Nanobody recognition of a helix and loop surface on NIF3 1

The surface that the nanobody came to cover on the bacterial protein NIF3 1 was made of two helical stretches, the neighbouring loops and a small part of a strand. The helices displayed acidic side chains among small residues, while the loops and strand supplied prolines and aromatic rings. Every structure and every effect on binding described here came from computation, and none was measured.

The target sequence was: MYKLNFFVPLEDKESVKEALFSIGVGRYEKYESCSFETLGAGQFKPIKDANPYIGKVNKLEKVQEYKVEMICSDELIKEAIKVLKESHPYEEVAYEVFKMEEF

The starting nanobody sequence was: QVQLQESGGGLVQAGGSLRLSCAASGSTSSIKFWGWYRQAPGKQRELVAVIIKDLTFYADSVKGRFTISRDNAKNTVYLQMDSLRPEDTAVYYCNAIEKGVPPKRYWGQGTQVTVSS

Each variant was made from, and compared with, the best design up to that point, called the parent sequence. The starting nanobody, which first held this role, could not be placed reliably on the target.

The edit R105E, in the binder's CDR3 loop, made computed binding go down. It reversed a positive charge, which might be unwelcome near an acidic surface, but neither sequence gave a dependable complex in which to check that idea.

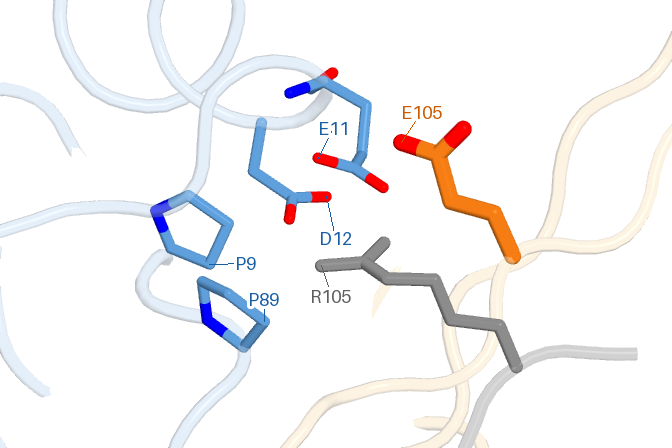
R105E is shown near target Glu11 and Asp12, with the old side chain gray, the new one orange and target residues blue. Dashes in these pictures mark polar contacts in a single prediction; the text goes by what most predictions agree on, which may be fewer bonds.

With R105S, predicted affinity also fell. Serine removed the charge without reversing it, and the binding geometry again stayed uncertain. Together, the two replacements suggested that arginine itself offered something useful, and it remained in the parent sequence.

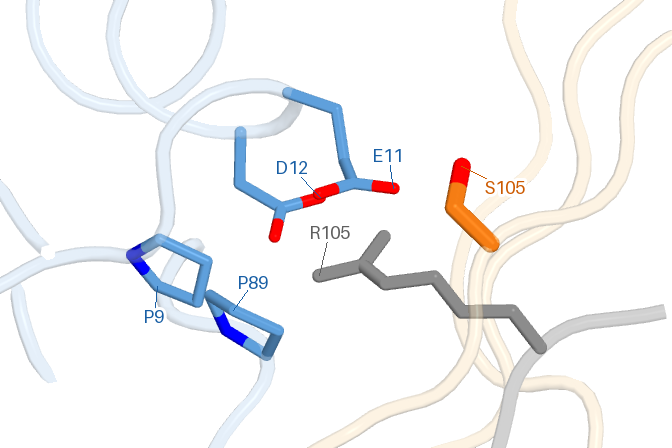
R105S is shown with target Pro9, Glu11, Asp12 and Pro89.

The CDR1 edit F33K was predicted to be neutral. It did yield a defined complex, in which the new lysine formed a salt bridge with target Asp12 and a hydrogen bond to target Ser15. These plausible contacts brought no clear overall gain, and the edit was set aside.

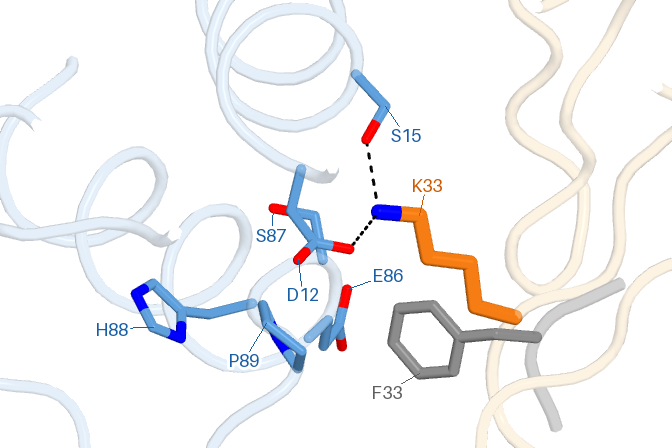
F33K is shown among target residues including Asp12, Ser15 and Ser87.

V101R, in CDR3, left computed binding about the same. Neither the valine nor the arginine form settled convincingly on the target, so no contacts could explain the indifference to a long, charged side chain. The parent sequence stayed as it was.

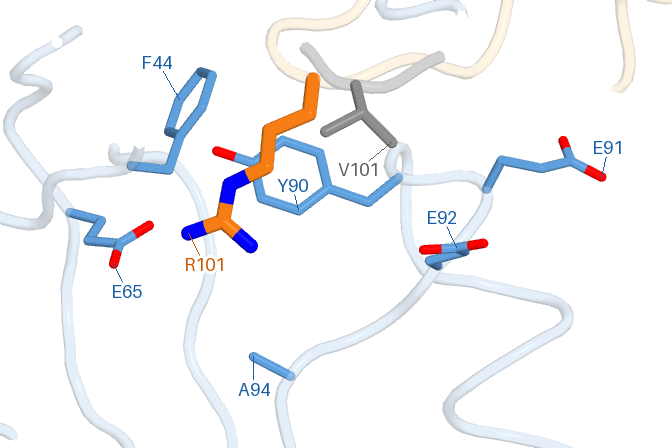
V101R is shown near target Phe44, Tyr90, Glu91 and Glu92.

Combining F33K with the CDR2 edit F57L made predicted affinity rise. Where the parent sequence had no reliable placement, binder Lys33 now paired with target Asp12 and hydrogen-bonded to Ser15 and the backbone of Ser87. Binder Leu57 lay against Glu18 and Ala19 on a target helix. Since F33K alone had been neutral, F57L made the difference in this background, perhaps because leucine fitted the helix better than a rigid ring. Both edits were carried forward.

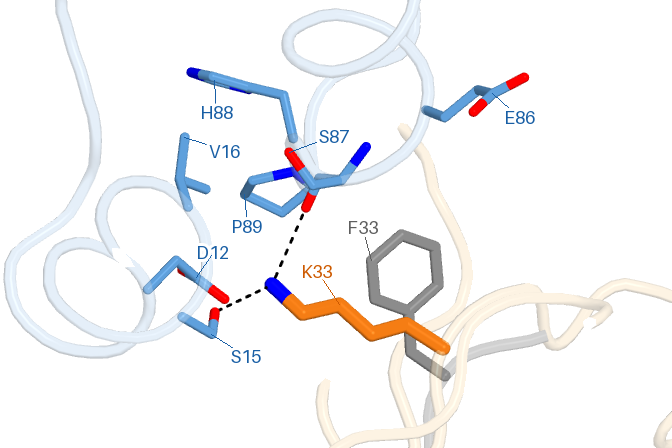
F33K is shown with target Asp12, Ser15 and the stretch from Glu86 to Pro89.

The pair V101F and R105S was predicted to be deleterious. In the parent sequence, binder Val101 touched target Phe44 and made a backbone hydrogen bond with Gly55, while binder Arg105 formed salt bridges with target Glu11 and Asp12. The variant lost its defined orientation and was discarded. Removal of the salt bridges was a plausible cause, although this comparison alone could not separate the edits.

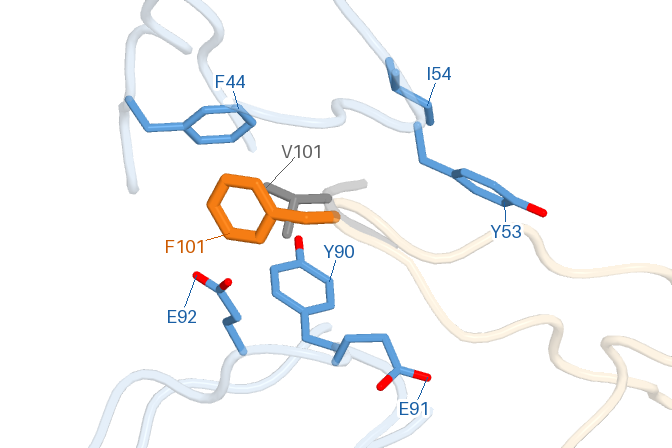
V101F, made together with R105S, is shown near target Phe44, Tyr53, Ile54 and Tyr90.

When V101F was made alone, computed binding went up. The phenylalanine kept valine's contact with target Phe44 and also reached Tyr53, Ile54 and Tyr90, while its backbone hydrogen bond moved from target Gly55 to Ile54. The larger ring apparently filled a hydrophobic patch that valine had only partly used. This variant became the parent sequence, and it pointed to R105S as the harmful member of the preceding pair.

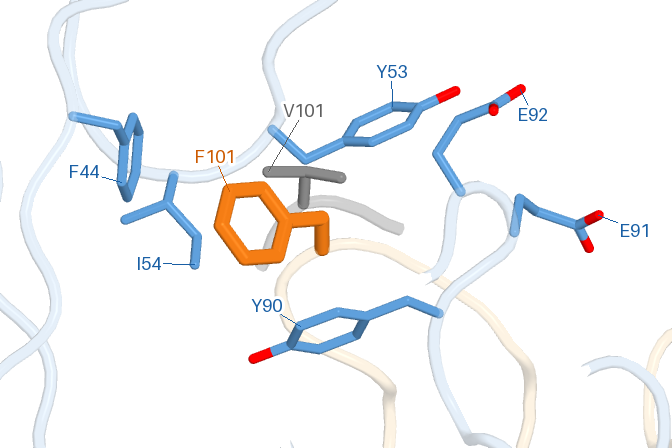
V101F is shown among target Phe44, Tyr53, Ile54 and Tyr90.

K32F, in CDR1, was expected to enhance affinity. The lysine had found no lasting partner, whereas phenylalanine rested on target Ser87, His88 and Pro89. Histidine and proline rings make good packing surfaces for an aromatic side chain, which probably accounted for the gain. Binder Lys33 and Lys99 lost hydrogen bonds to the target backbone at Ser87 and Glu86, respectively, while the Lys33 salt bridge to target Asp12, which varied between models, returned. The edit was kept.

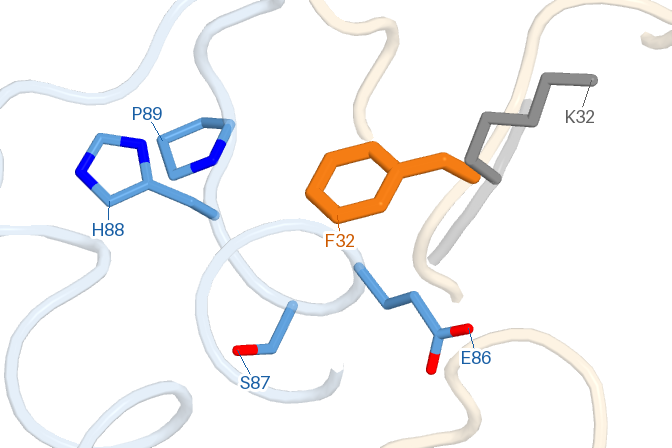
K32F is shown beside target Glu86, Ser87, His88 and Pro89.

Predicted affinity rose with the CDR2 edits K53N and L55M. Binder position 53 exchanged a salt bridge to target Glu86 for a faint contact with the same residue. At binder position 55, leucine had packed against target Ala19, whereas methionine only grazed Ala19, Val83 and Glu86. These lighter contacts did not explain the gain, and neither edit could be credited separately. Both entered the parent sequence.

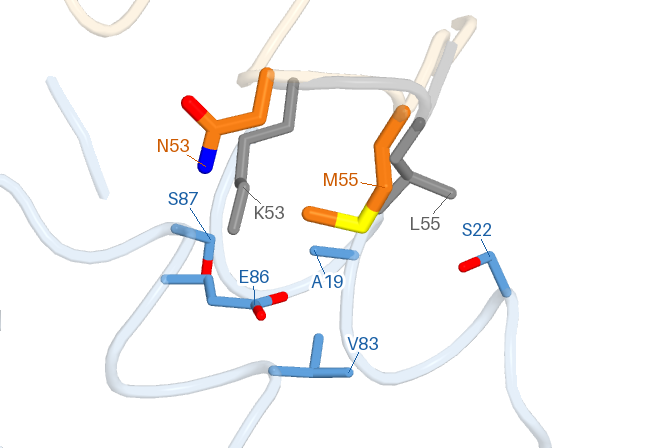
K53N and L55M are shown with target Ala19, Val83 and Glu86.

The CDR3 edit K104V made no appreciable difference to predicted affinity. Neither side chain engaged the target consistently, which fitted the neutral result. Elsewhere, binder Met55 gained packing against target Val83, and binder Pro102 against target Tyr53, without a net benefit. The edit was not retained.

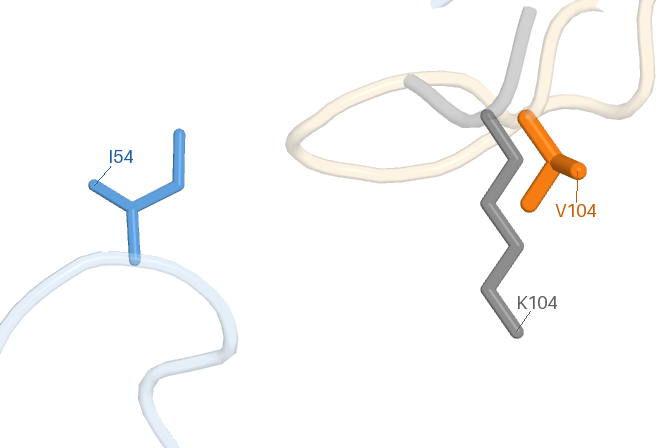
K104V is shown with target Ile54.

K33L together with G100L was expected to reduce affinity. Binder position 33 lost its polar bonds to target Asp12 and Ser15, and position 100 lost its backbone hydrogen bond to target Pro89. The nanobody adopted a different orientation, with its Leu33 on target Ala19 and Ser22 and its Leu100 without a stable partner. Either the missing charge or the extra bulk in place of glycine could have displaced it, and both edits were dropped.

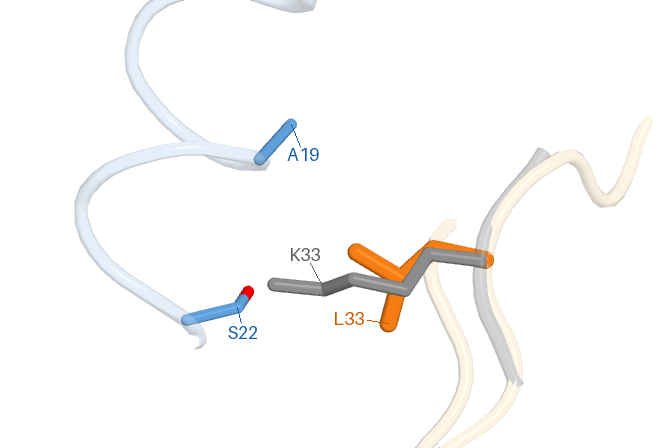
K33L is shown near target Ala19 and Ser22, with the old binder laid onto the new orientation.

Computed binding went down sharply with I52A, in CDR2. The isoleucine had rested on target Ser87, which alanine no longer reached. Binder Leu47 also lost its packing against target Glu14 and Ser15, and binder Val50 came off Ser15, although binder Met55 gained contact there. Ile52 therefore seemed to help seat a wider part of the interface, and it was left in place.

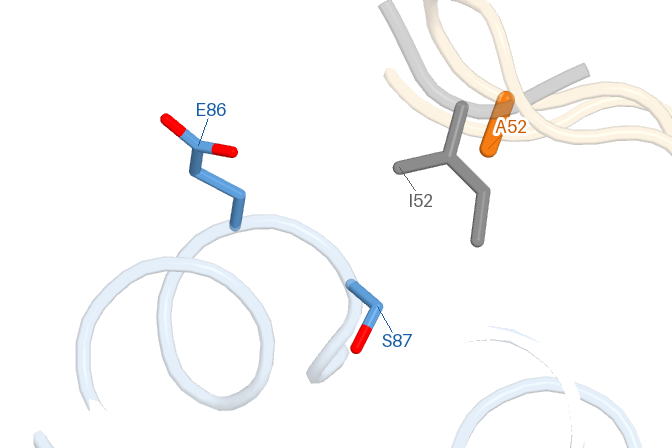
I52A is shown beside target Glu86 and Ser87.

The adjacent edits F32Q and K33N were predicted to be strongly deleterious. Glutamine kept none of the ring's packing on target Ser87, His88 and Pro89. Asparagine, shorter than lysine and uncharged, bonded to the target backbone at Ser87 in place of Asp12 and Ser15. New contacts from binder Lys99 and Pro102 evidently did not compensate. The variant was rejected, with each edit's share of the loss unknown.

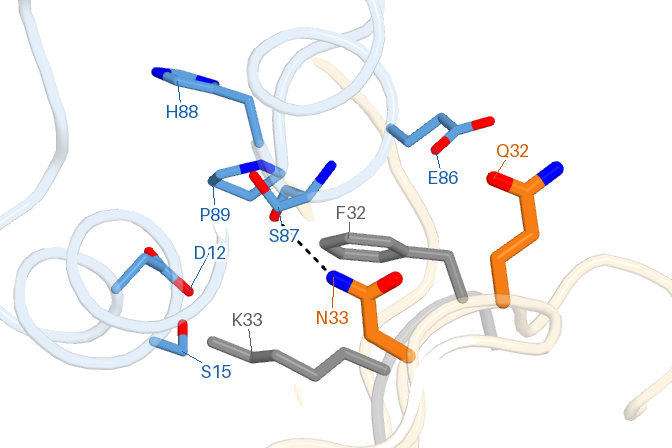
F32Q and K33N are shown with target Asp12, Ser15, Ser87, His88 and Pro89.

With L57K, predicted affinity fell steeply. Lysine might have seemed a natural partner for target Glu18, but it only lay against that residue, formed no salt bridge and gave up leucine's contact with Ala19. Binder Leu47 and Val50 also lost their packing on the same helix. The position appeared to call for a nonpolar fit more than a complementary charge, and leucine stayed.

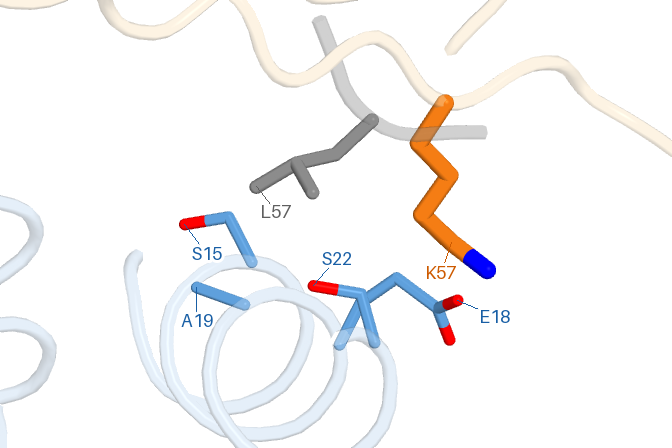
L57K is shown against target Ser15, Glu18, Ala19 and Ser22.

A variant carrying L57F and F101I was expected to reduce affinity greatly. Binder Phe57 kept target Glu18 and Ala19 and added Ser22, while binder Ile101 touched the same target residues as the phenylalanine it replaced: Phe44, Ile54 and Tyr90. Binder Tyr37 even gained a hydrogen bond to the backbone of target Glu11, so the contacts did not explain the loss. Both edits removed residues associated with earlier gains, and neither was kept.

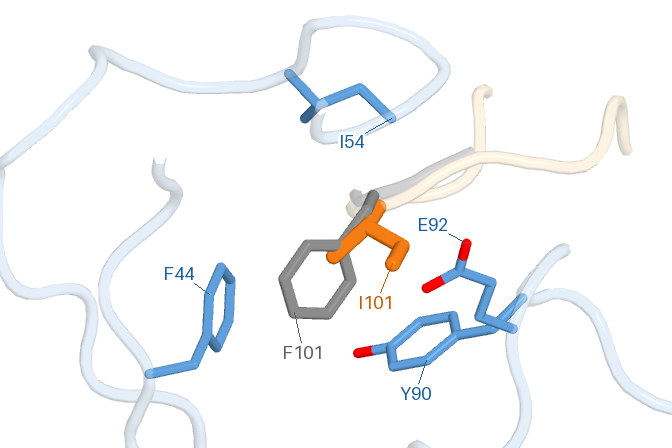
F101I is shown with target Phe44, Ile54, Tyr90 and Glu92.

L57V with R105S sent computed binding down by a large margin. Valine still met target Glu18 and Ala19, but serine lost arginine's packing on target Glu11 and its salt bridges to Glu11 and Asp12. The earlier results made R105S the likelier cause, though a cost from shortening binder Leu57 could not be excluded. The parent sequence was unchanged.

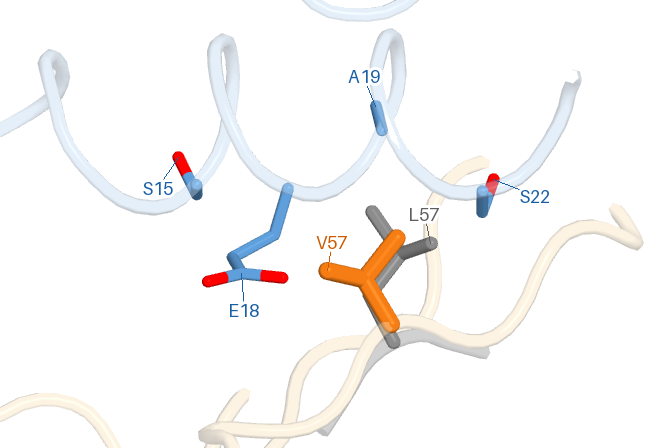
L57V is shown with target Ser15, Glu18, Ala19 and Ser22.

The CDR3 edit P102W was predicted to be deleterious. Proline had sat on target Ile54, whereas tryptophan reached Phe44, Lys56 and Glu61. Binder Tyr37 and Lys99 gained hydrogen bonds, but binder Phe101 lost its packing on target Tyr90. The bulky indole may have disturbed its neighbour, or the loop may have needed proline's rigidity. Proline was retained.

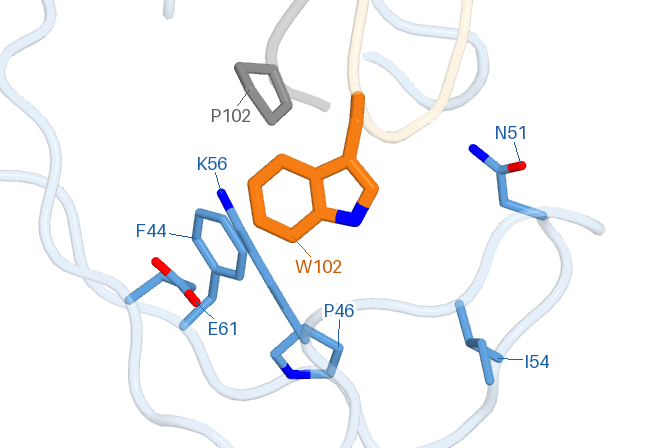
P102W is shown among target Phe44, Ile54, Lys56 and Glu61.

Predicted affinity fell a long way with F32L. Where the ring had packed on target Ser87, His88 and Pro89, leucine merely brushed those residues and Glu86. This single edit suggested that hydrophobicity was not enough at binder position 32 and that a broad, flat face mattered. Phenylalanine remained.

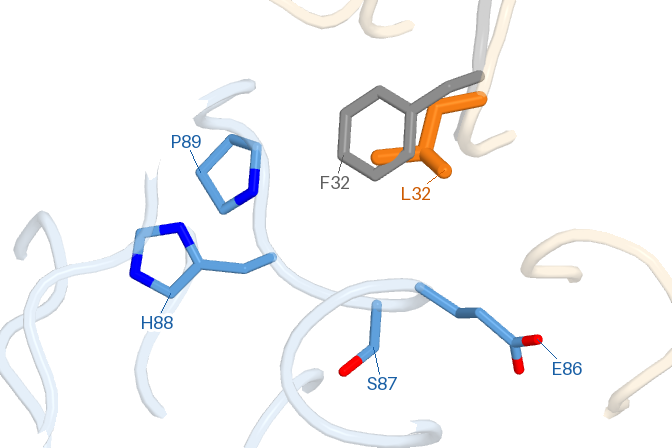
F32L is shown beside target Glu86, Ser87, His88 and Pro89.

I97V, at the base of CDR3, was predicted to be beneficial. Neither residue made persistent contact with the target, but binder Phe101 gained a backbone hydrogen bond with target Tyr53, and binder Pro102 gained packing on that tyrosine. The effect was probably indirect, with the smaller side chain letting the loop settle differently. The edit was adopted.

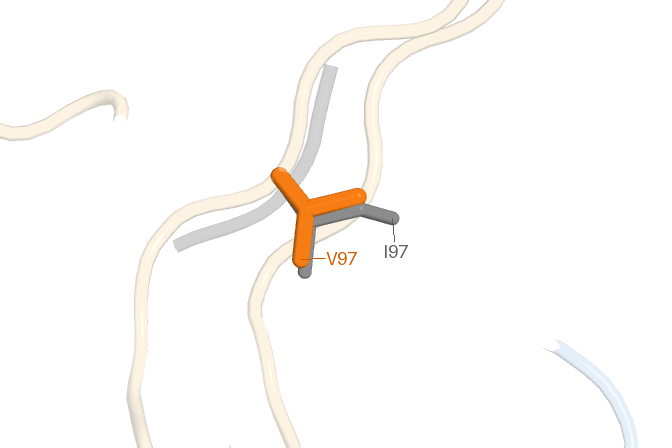
I97V is shown with no target residue close enough to be drawn.

This variant was the best design overall. It carried K32F, F33K, K53N, L55M, F57L, I97V and V101F, its interface was modelled with confidence, and its computed binding was far better than that of the starting nanobody.

The final sequence was: QVQLQESGGGLVQAGGSLRLSCAASGSTSSIFKWGWYRQAPGKQRELVAVIINDMTLYADSVKGRFTISRDNAKNTVYLQMDSLRPEDTAVYYCNAVEKGFPPKRYWGQGTQVTVSS

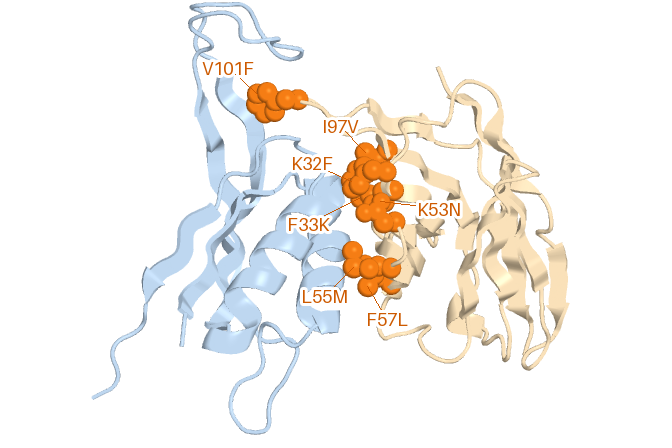
The final complex is shown with the target pale blue, the binder pale orange and the side chains that differ from the start as orange spheres.

The predictions favored a binder that met the target's acidic helix with well-placed positive charges: Lys33 against target Asp12 and Ser15, and Arg105 against target Glu11 and Asp12. They also favored aromatic rings, with binder Phe32 on target Ser87, His88 and Pro89, and binder Phe101 on target Phe44, Ile54 and Tyr90. Aliphatic packing came from binder Ile52 on target Ser87 and binder Leu57 on target Glu18 and Ala19, supported by the binder's Leu47, Val50 and Met55. In CDR3, Lys99, Gly100, Pro102 and Pro103 followed the target loops through packing and hydrogen bonds to the backbone, with valine preferred over isoleucine at position 97.

The predictions disfavored removing the binder's charge at position 105, replacing the ring at 32 with leucine, trimming 52 to alanine, and placing lysine at 57 or tryptophan at 102. Replacements of binder Lys33, Gly100 and Phe101 also fared poorly, although that evidence came only from paired edits.